# A Minibinder Against a Spider MATH Domain

An arginine on a loop lent its positive charge to the edge of an otherwise largely nonpolar site. It belonged to the target, a MATH domain-containing protein from the orb-weaver family Araneidae. Every structure and binding effect described here was computed, and none was measured.

Target sequence: MAAKQKWNVLIKEEEIKNGHNVSFLFPAHDLVAVQSRPFMVNYDIYCGSLPTSWALTLIYKHKGEPYEFSLSFTLTRTDRRNDFLNVYAIALLSCLDANNRLVRFTQDICEKRMAVGDVVQGYVEESSSLVSVLKVSLLVQFCHDTKDFDPDASLSSHVWKEVRCLKM

Starting binder, 81 residues: MKLSDDEERMRFKILFIAMNYDSDVEEDEDEEFEVKLPDGSVMDVKVRVEDGNYIFRIKYEGRRYEVIKDERGRLTIRRLN

Predicted complex (target, then binder):
């Protein structure tokens, strides 16, 4: 009889003037527990103009020395709405400590104009015992009209969701 | 004010970084980090907290920006040069 694992991924979504910002927060402890196996989260961005769907896959590998690990992620656009509409996607990967402070410099603004089925990938290596949270931030633009961007505009909308994922 | 597409895209990336910065920095401490862009160039970011506001100072290829994130998460950006 196989034991099931439950995953708590905190997902934060903010609607902004020209898109949506989504953050996925993964407790490092939970990723260590699945060592080298894909951990996948599906998320649908609610947008009145152009709803998009995303699959985020993480692979965490412990490297032989204590506190050394690698993390790879794959972000795929998976919605089936109108194959000809692209969105602009920016992704940022951060490693945080228990006090929610950056542990290391990230290399990782990855960006791409993405049609349905397109993939963006990122990779990081870290060797700090302080890492407690892995955060993937995703900004999706062009689901709203971006031509009216105001560089002095404030961004001020939050939607918080907690998502539990079962992995095989 | 009308910005070039390049300047508009850059400000948007800077706002994205500030929006996703959610760290418990103490009032009398600075935090610094670098962000590598897809073309391999590097953006330098300094953060401090003043009166409950996060103040970001960004340097990138001779350009300097300030972002203020207030207690409600509202962001404003201005170019310093």
């Amino acid at each position: 009889m196989a034991a099931k694992q439950k995953w708590n991924v905190l997902i934060k979504e903010e609607e902004i003037k020209n898109g949506h910002n989504v953050s996925f927060l993964f407790p490092a402890h939970d990723l260590v527990a699945v060592q080298s196996r894909p951990f996948m989260v599906n998320y649908d961005i609610y947008c009145g103009s152009l709803p998009t769907s995303w699959a985020l896959t993480l692979i965490y590998k412990h490297k032989g020395e204590p506190y050394e690990f690698s993390l790879s992620f794959t972000l795929t656009r998976t919605d089936r709405r109108n194959d000809f509409l692209n969105v602009y996607a920016i992704a940022l990967l951060s490693c945080l400590d228990a006090n929610n402070r950056l542990v290391r410099f990230t290399q990782d603004i990855c960006e791409k104009r993405m049609a349905v089925g397109d993939v963006v990938q990122g990779y990081v290596e870290e060797s700090s015992s302080l890492v407690s949270v892995l955060k993937v931030s995703l900004l999706v633009q062009f689901c709203h009209d971006t031509k009216d961007f105001d560089p002095d505009a404030s961004l001020s909308s939050h939607v918080w969701k907690e998502v539990r994922c079962l992995k095989m | 004010m009308k910005l070039s597409d390049d300047e508009e895209r850059m400000r948007f990336k800077i706002l994205f970084i500030a929006m996703n910065y959610d760290s418990d920095v103490e009032e009398d401490e600075d935090e610094e980090f670098e962000v590598k862009l897809p073309d391999g160039s590097v953006m330098d970011v300094k953060v401090r907290v003043e009166d409950g506001n996060y103040i970001f100072r960004i340097k990138y290829e001779g350009r300097r920006y300030e972002v203020i994130k207030d207690e409600r998460g509202r962001l404003t950006i201005r170019r310093l040069n």

The binder laid its first helix across the target's strands, while the following loop reached that arginine, Arg101, and its first strand ran beside target residues 105 to 109. Each mutant was built on the current lead, initially this starting design.

## 1. Positions 8 and 23

Binder glutamate 8 was changed to glutamine, and serine 23 to asparagine. Glu8, in the first helix, had rested on the target's Phe149; the loop residue Ser23 had touched Arg101 and hydrogen-bonded to the Asn100 backbone. The mutant was predicted to outperform the starting design and became the lead.

Gln8 only grazed Thr146 and Phe149, Asn23 lay against Asn100, and the binder's Glu34 gained a hydrogen bond to Thr106. That bond may have helped, but neither replacement could be credited alone.

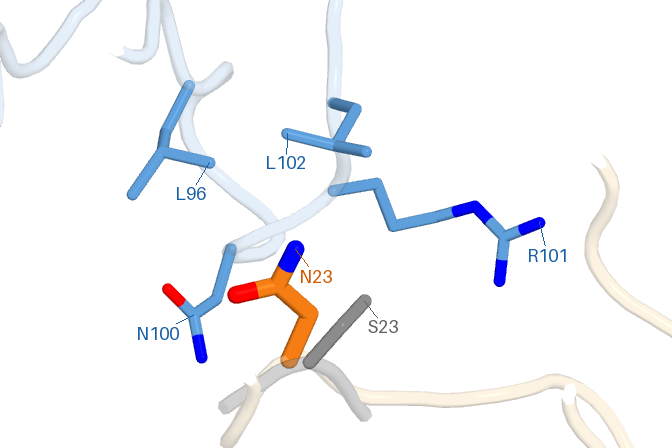
Serine 23 to asparagine, with the old side chain gray, the new one orange, and target residues Leu96, Asn100, Arg101 and Leu102 blue. The close-ups each come from a single predicted structure, whose polar contacts are dashed; the description keeps to bonds found in a majority of the models.

## 2. Positions 12 and 38

Binder phenylalanine 12 went to arginine, and proline 38 to glycine. From the helix, Phe12 had covered the target's Tyr88, Ile90, Leu139 and Gln141; Pro38, in a loop, had met Glu111. Against the current lead, the prediction was worse.

The binder shifted. Arg12 hydrogen-bonded to Tyr88 and touched Phe149 but left Ile90 and Leu139, while Gly38 made a backbone hydrogen bond with Ile109. A charge probably suited the nonpolar patch poorly, though glycine's flexibility may also have contributed.

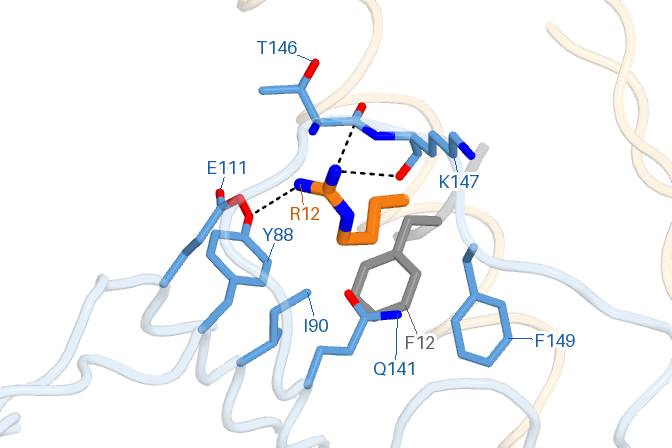
Phenylalanine 12 to arginine, shown with target residues including Tyr88, Ile90, Gln141 and Phe149.

## 3. Positions 12 and 16

Binder phenylalanines 12 and 16 both became tyrosine. Phe12 had occupied the patch around the target's Tyr88, and Phe16, one helical turn along, had nestled among Ile90, Ala91, Leu92, Ile109, Ser137 and Leu139. Predicted binding was essentially unchanged, and the lead was kept.

Tyr12 touched Tyr88 and Phe149. Tyr16 hydrogen-bonded to the target's Asn21 and the backbone of Leu138 and Leu139, but the binder's Asn20 lost its bonds to Asn21 and Ser23. Gains and losses perhaps cancelled.

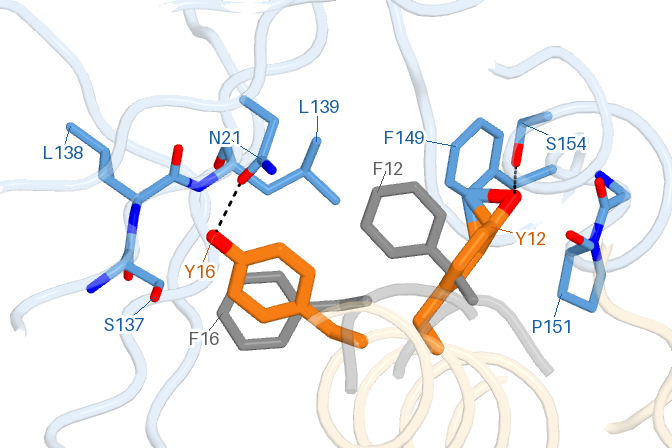
Tyrosine in place of phenylalanines 12 and 16, with target residues including Asn21, Ser137, Leu139 and Phe149.

## 4. Position 36

Binder lysine 36, whose backbone paired the first strand with the target's Gln107 and Ile109, was changed to alanine. When this was modeled, the complex was greatly destabilized.

The backbone bonds survived, and the binder's Pro38 lost touch with Glu111, which hardly explained so large an effect. A long, positive side chain may have been useful near the target's acidic Asp108.

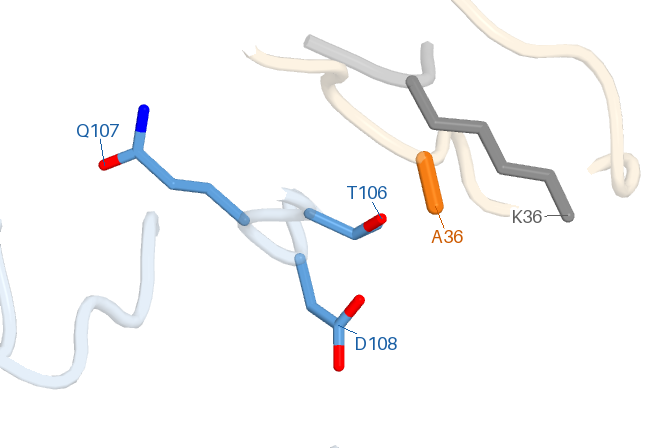
Lysine 36 to alanine, beside the target's Thr106, Gln107 and Asp108.

## 5. Position 75

Binder leucine 75, in the fifth strand, went to isoleucine. It had only brushed the target's Leu155 and Ser156. Engagement with the target likely strengthened in the model, and the mutant became the lead.

Ile75 made only faint contact with Asp152, so the interface offered no explanation. Isoleucine's branching close to the backbone favors strands and may have steadied the binder.

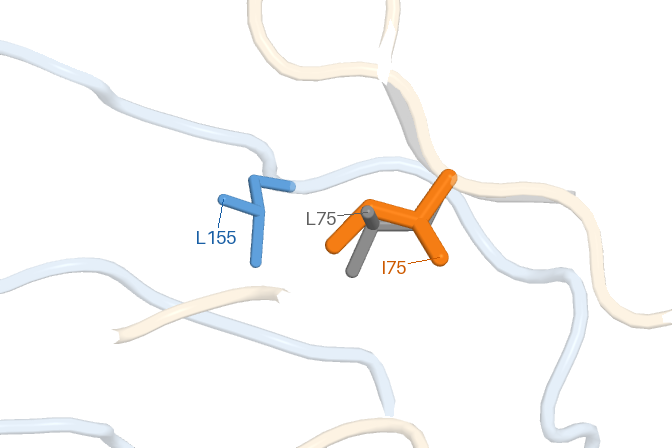
Leucine 75 to isoleucine, near the target's Leu155.

## 6. Position 16

Binder phenylalanine 16 was changed to tyrosine, this time alone. Its ring had been bedded against target residues 90 to 92 and 137 to 139. The mutant was predicted to underperform the current lead by a wide margin.

Tyr16 hydrogen-bonded to Asn21 and the backbone of residues 137 to 139, while the binder's Asp22 and Asp24 lost their bonds to Asn100. Accommodating the hydroxyl may have disturbed that loop. Since mutant 3 had tolerated it, with Tyr12 and on an earlier lead, the cost apparently depended on context.

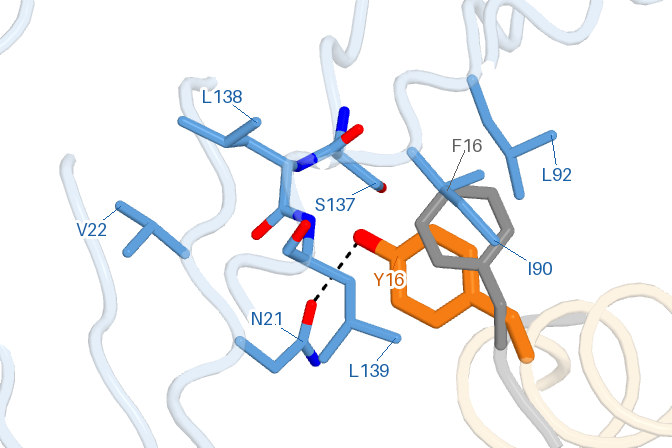
Phenylalanine 16 to tyrosine, among target residues including Asn21, Ile90, Leu92 and Leu139.

## 7. Positions 23 and 24

In the binder's loop, asparagine 23 became isoleucine and aspartate 24 became glutamate. Asn23 had skimmed the target's Leu96, Asn100 and Leu102, and Asp24 had shared a backbone hydrogen bond with Asn100. Relative to the current lead, the computed result was far worse.

Ile23 settled against Leu96, Arg101 and Leu102, and Glu24 kept the backbone bond. However, the binder's Glu34 lost its Thr106 bond and Phe12 left Tyr88. The reshaped loop possibly fitted at the expense of the wider interface.

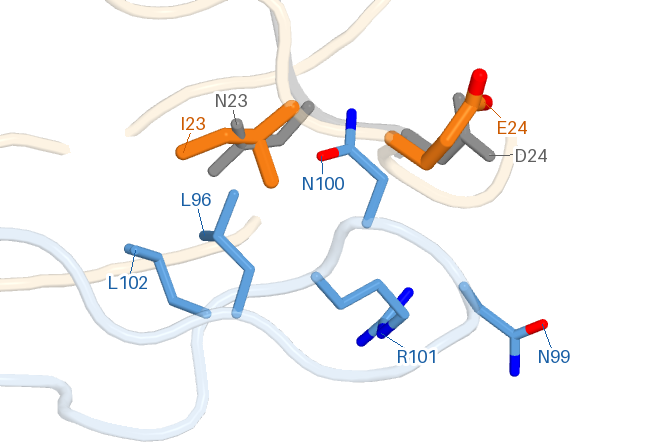
Asparagine 23 to isoleucine and aspartate 24 to glutamate, with the target's Leu96 and residues 99 to 102.

## 8. Positions 9 and 11

In the binder's helix, arginine 9 went to tryptophan and arginine 11 to valine. Arg9 had made no lasting contact, whereas Arg11 had leaned on the target's Pro151. The pair brought no appreciable change in predicted binding and was not retained.

Trp9 met Tyr88 and Val11 grazed Leu155. The binder shifted, withdrawing its Phe12 from Tyr88, Ile90 and Leu139, so one aromatic contact may simply have replaced another.

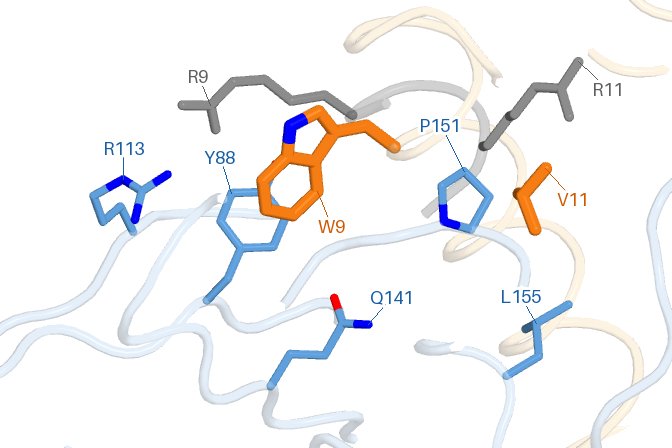
Arginine 9 to tryptophan and arginine 11 to valine, with target residues including Tyr88, Pro151 and Leu155.

## 9. Positions 33 and 37

In the binder's first strand, phenylalanine 33 became alanine and leucine 37 became isoleucine. Phe33 had pressed against the target's Leu102 and Gln107, and Leu37 against Ile109. Modeling the pair left the complex severely destabilized.

Ala33 touched only Phe105, Ile37 scarcely reached Ile109, and the binder's Glu34 lost Thr106. Reduced nonpolar contact along the strand was a plausible cause, though the two effects were not separated.

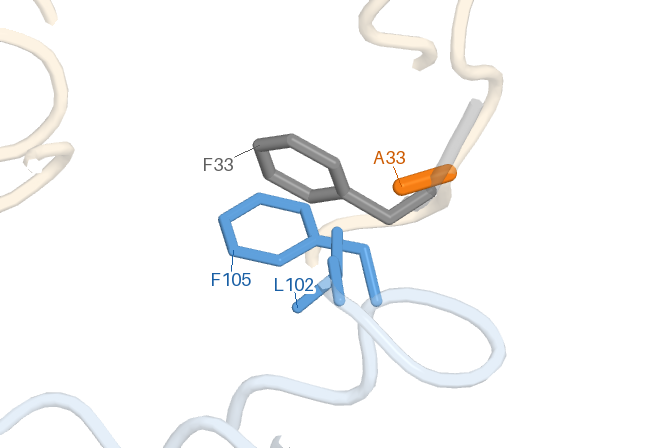
Phenylalanine 33 to alanine, with the old binder laid onto the new pose, beside the target's Leu102 and Phe105.

## 10. Positions 34 and 38

Binder glutamate 34 was changed to valine, and proline 38 to methionine. Glu34 had paired its backbone with the target's Phe105 and Gln107, lain against Phe105 and Thr106, and hydrogen-bonded to the latter. Pro38 had touched Cys110 and Glu111. Modeled engagement likely faded sharply.

Val34 kept the backbone pairing but lost the Thr106 hydrogen bond and the Phe105 side-chain contact. Met38 kept proline's partners. Either the missing interactions or the loss of proline's rigidity could have been responsible.

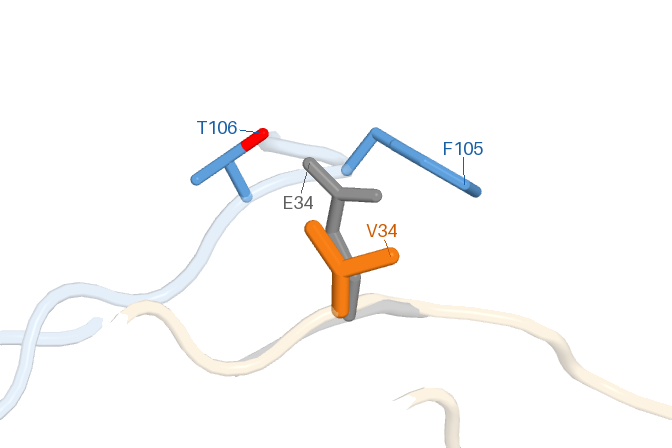
Glutamate 34 to valine, next to the target's Phe105 and Thr106.

## 11. Positions 31 and 36

Binder glutamate 31 and lysine 36, both in the first strand, became arginine. Glu31 had brushed the target's Leu102; Lys36, besides its backbone pairing, had rested on Asp108. The mutant outperformed the current lead in the prediction and replaced it.

Arg36 preserved the pairing, reached Thr106 and formed a salt bridge with Asp108. Arg31 lay against the target's Arg101 despite their like charges. The salt bridge was an attractive explanation, consistent with alanine's poor showing at 36, but it was not tested alone.

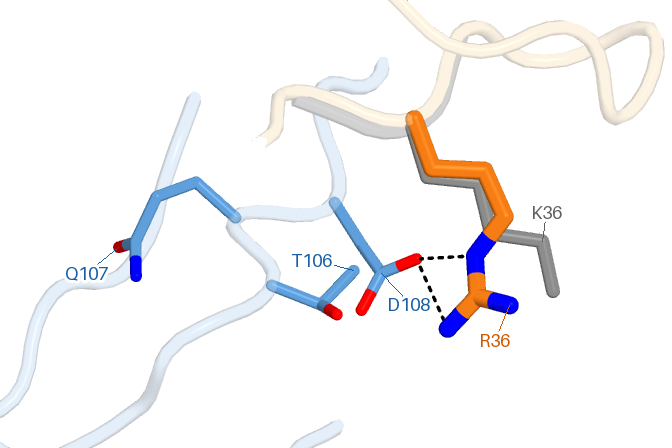
Lysine 36 to arginine, alongside the target's Thr106, Gln107 and Asp108.

## 12. Positions 16 and 33

Binder phenylalanine 16 went to aspartate, and phenylalanine 33 to tyrosine. The former had filled the pocket between the target's Ile90, Leu92 and Leu139; the latter had covered Leu102 and Gln107. The prediction was far worse than for the current lead.

The complex could not be modeled reliably, so new contacts were unknown. Burying a carboxylate among nonpolar groups was probably costly, although Tyr33 could not be excluded as a cause.

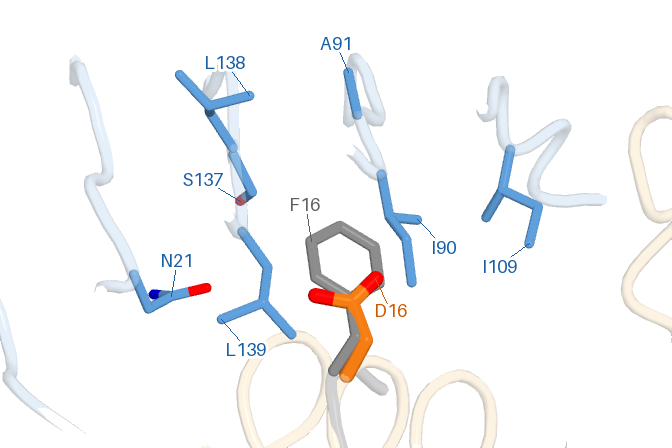
Phenylalanine 16 to aspartate, laid onto the earlier design's pose, with target residues including Ile90, Ala91 and Leu139.

## 13. Position 22

Binder aspartate 22 was changed to serine. This loop residue had formed a salt bridge with the target's Lys135 and a backbone hydrogen bond with Asn100. The mutant was a worse binder by prediction.

Ser22 held no stable contact, and the binder's Asn23 slipped from Asn100 and Arg101. The negative charge had probably helped moor the loop.

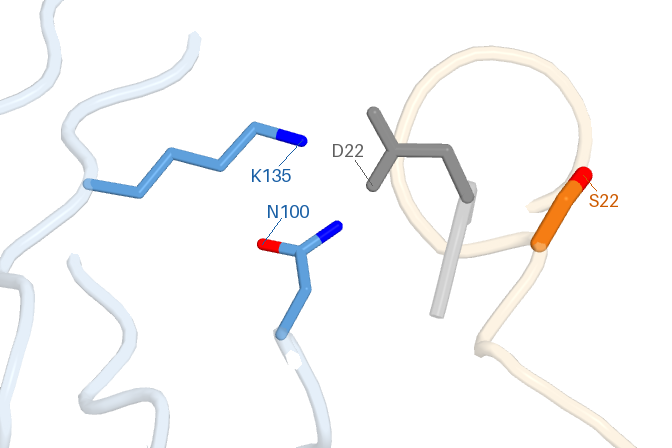
Aspartate 22 to serine, with the target's Asn100 and Lys135.

## 14. Position 16

Binder phenylalanine 16 went to alanine. Its ring had contacted the target's Ile109 and residues 90 to 92 and 137 to 139. Once the replacement was modeled, the complex was much less stable.

Ala16 reached only Leu139, and the binder's Asp22 and Glu34 lost backbone bonds to Asn100 and Phe105. A methyl group presumably left the pocket underfilled, loosening distant contacts too.

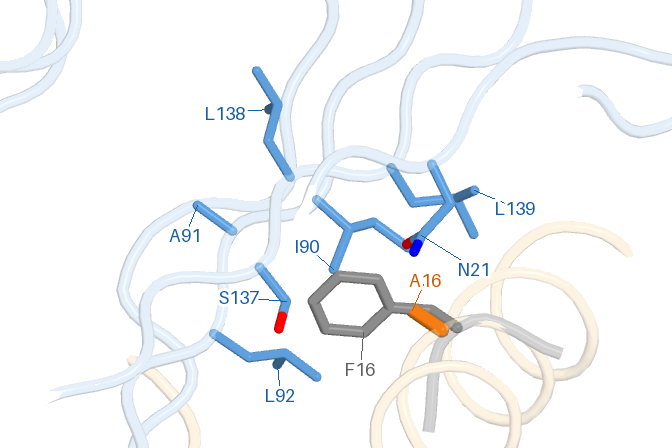
Phenylalanine 16 to alanine, amid target residues including Ile90, Leu92, Ser137 and Leu139.

## 15. Positions 19 and 31

Binder methionine 19 became tyrosine, and arginine 31 reverted to glutamate. From the helix, Met19 had lain across the target's Glu14, Ile16 and Asn21; Arg31 had adjoined Arg101. Engagement likely weakened, according to the model.

Tyr19 kept those neighbors and added a hydrogen bond to Glu14. Glu31, despite its complementary charge, hardly met Arg101, and the binder's Asn23 lost Asn100 and Arg101. Poorer contact with that target loop may have outweighed the new bond, but neither replacement was isolated.

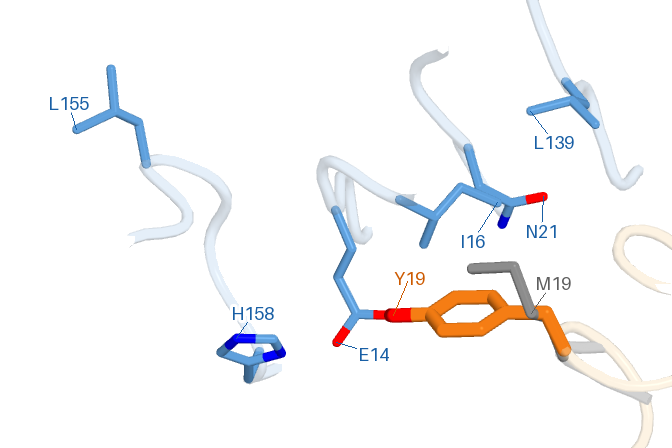
Methionine 19 to tyrosine, with target residues including Glu14, Ile16 and Asn21.

## 16. Positions 16 and 77

Binder phenylalanine 16 and isoleucine 77 both went to tryptophan. Phe16 had spanned its pocket from the target's Ile90 to Leu139, while Ile77, in the fifth strand, had grazed Pro151 and Asp152. The mutant was predicted to fall far short of the current lead.

Trp16 touched only residues 137 to 139, Trp77 found no lasting partner, and the binder's Asn20 lost its bond to the target's Ser23. The larger ring probably fitted the pocket badly, though Trp77 may have shared the cost.

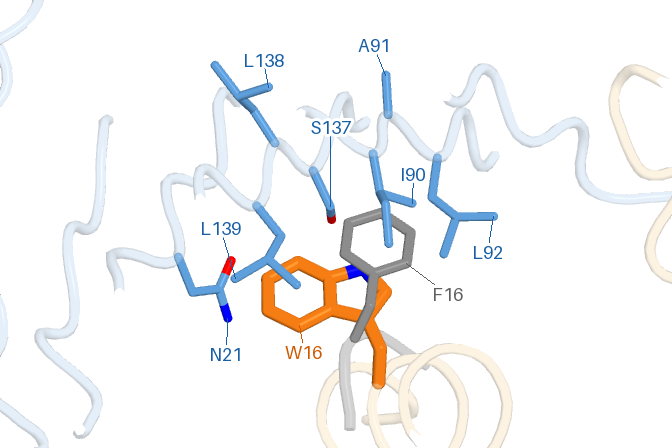
Phenylalanine 16 to tryptophan, with target residues including Ile90, Leu92, Ser137 and Leu139.

## The resulting design

Mutant 11 was the best overall, with a confidently modeled interface and far better predicted binding than the start. It carried the replacements Gln8, Asn23, Arg31, Arg36 and Ile75.

Its sequence: MKLSDDEQRMRFKILFIAMNYDNDVEEDEDREFEVRLPDGSVMDVKVRVEDGNYIFRIKYEGRRYEVIKDERGRITIRRLN

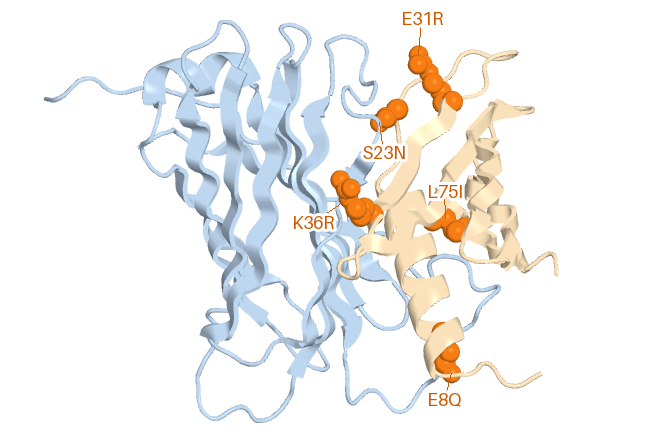
The whole final complex, with the target pale blue, the binder pale orange, and side chains that differ from the start as orange spheres.

## What the target asked of a binder

On the binder's helix, the predictions favored phenylalanine at 16, in the pocket lined by the target's Ile90, Leu92 and Leu139, and an aromatic ring at 12, beside Tyr88. In the following loop, they favored aspartate at 22, facing the target's Lys135.

Along the binder's first strand, they favored backbone pairing with target residues 105 to 109 and a long, positive side chain at 36, opposite Asp108. Paired replacements gave weaker support to Phe33 and Leu37 for nonpolar contact, Glu34 for its bond to the target's Thr106, and Pro38, Asn23 and Arg31. Isoleucine was preferred to leucine at binder position 75, for reasons the contacts did not reveal.

The predictions argued against shortening binder residue 16 or 36, removing the charge at 22 and, less certainly, putting charge at 12 or 16 or extra bulk at 16. An added hydrogen bond did not ensure better predicted binding when established contacts were lost along with it.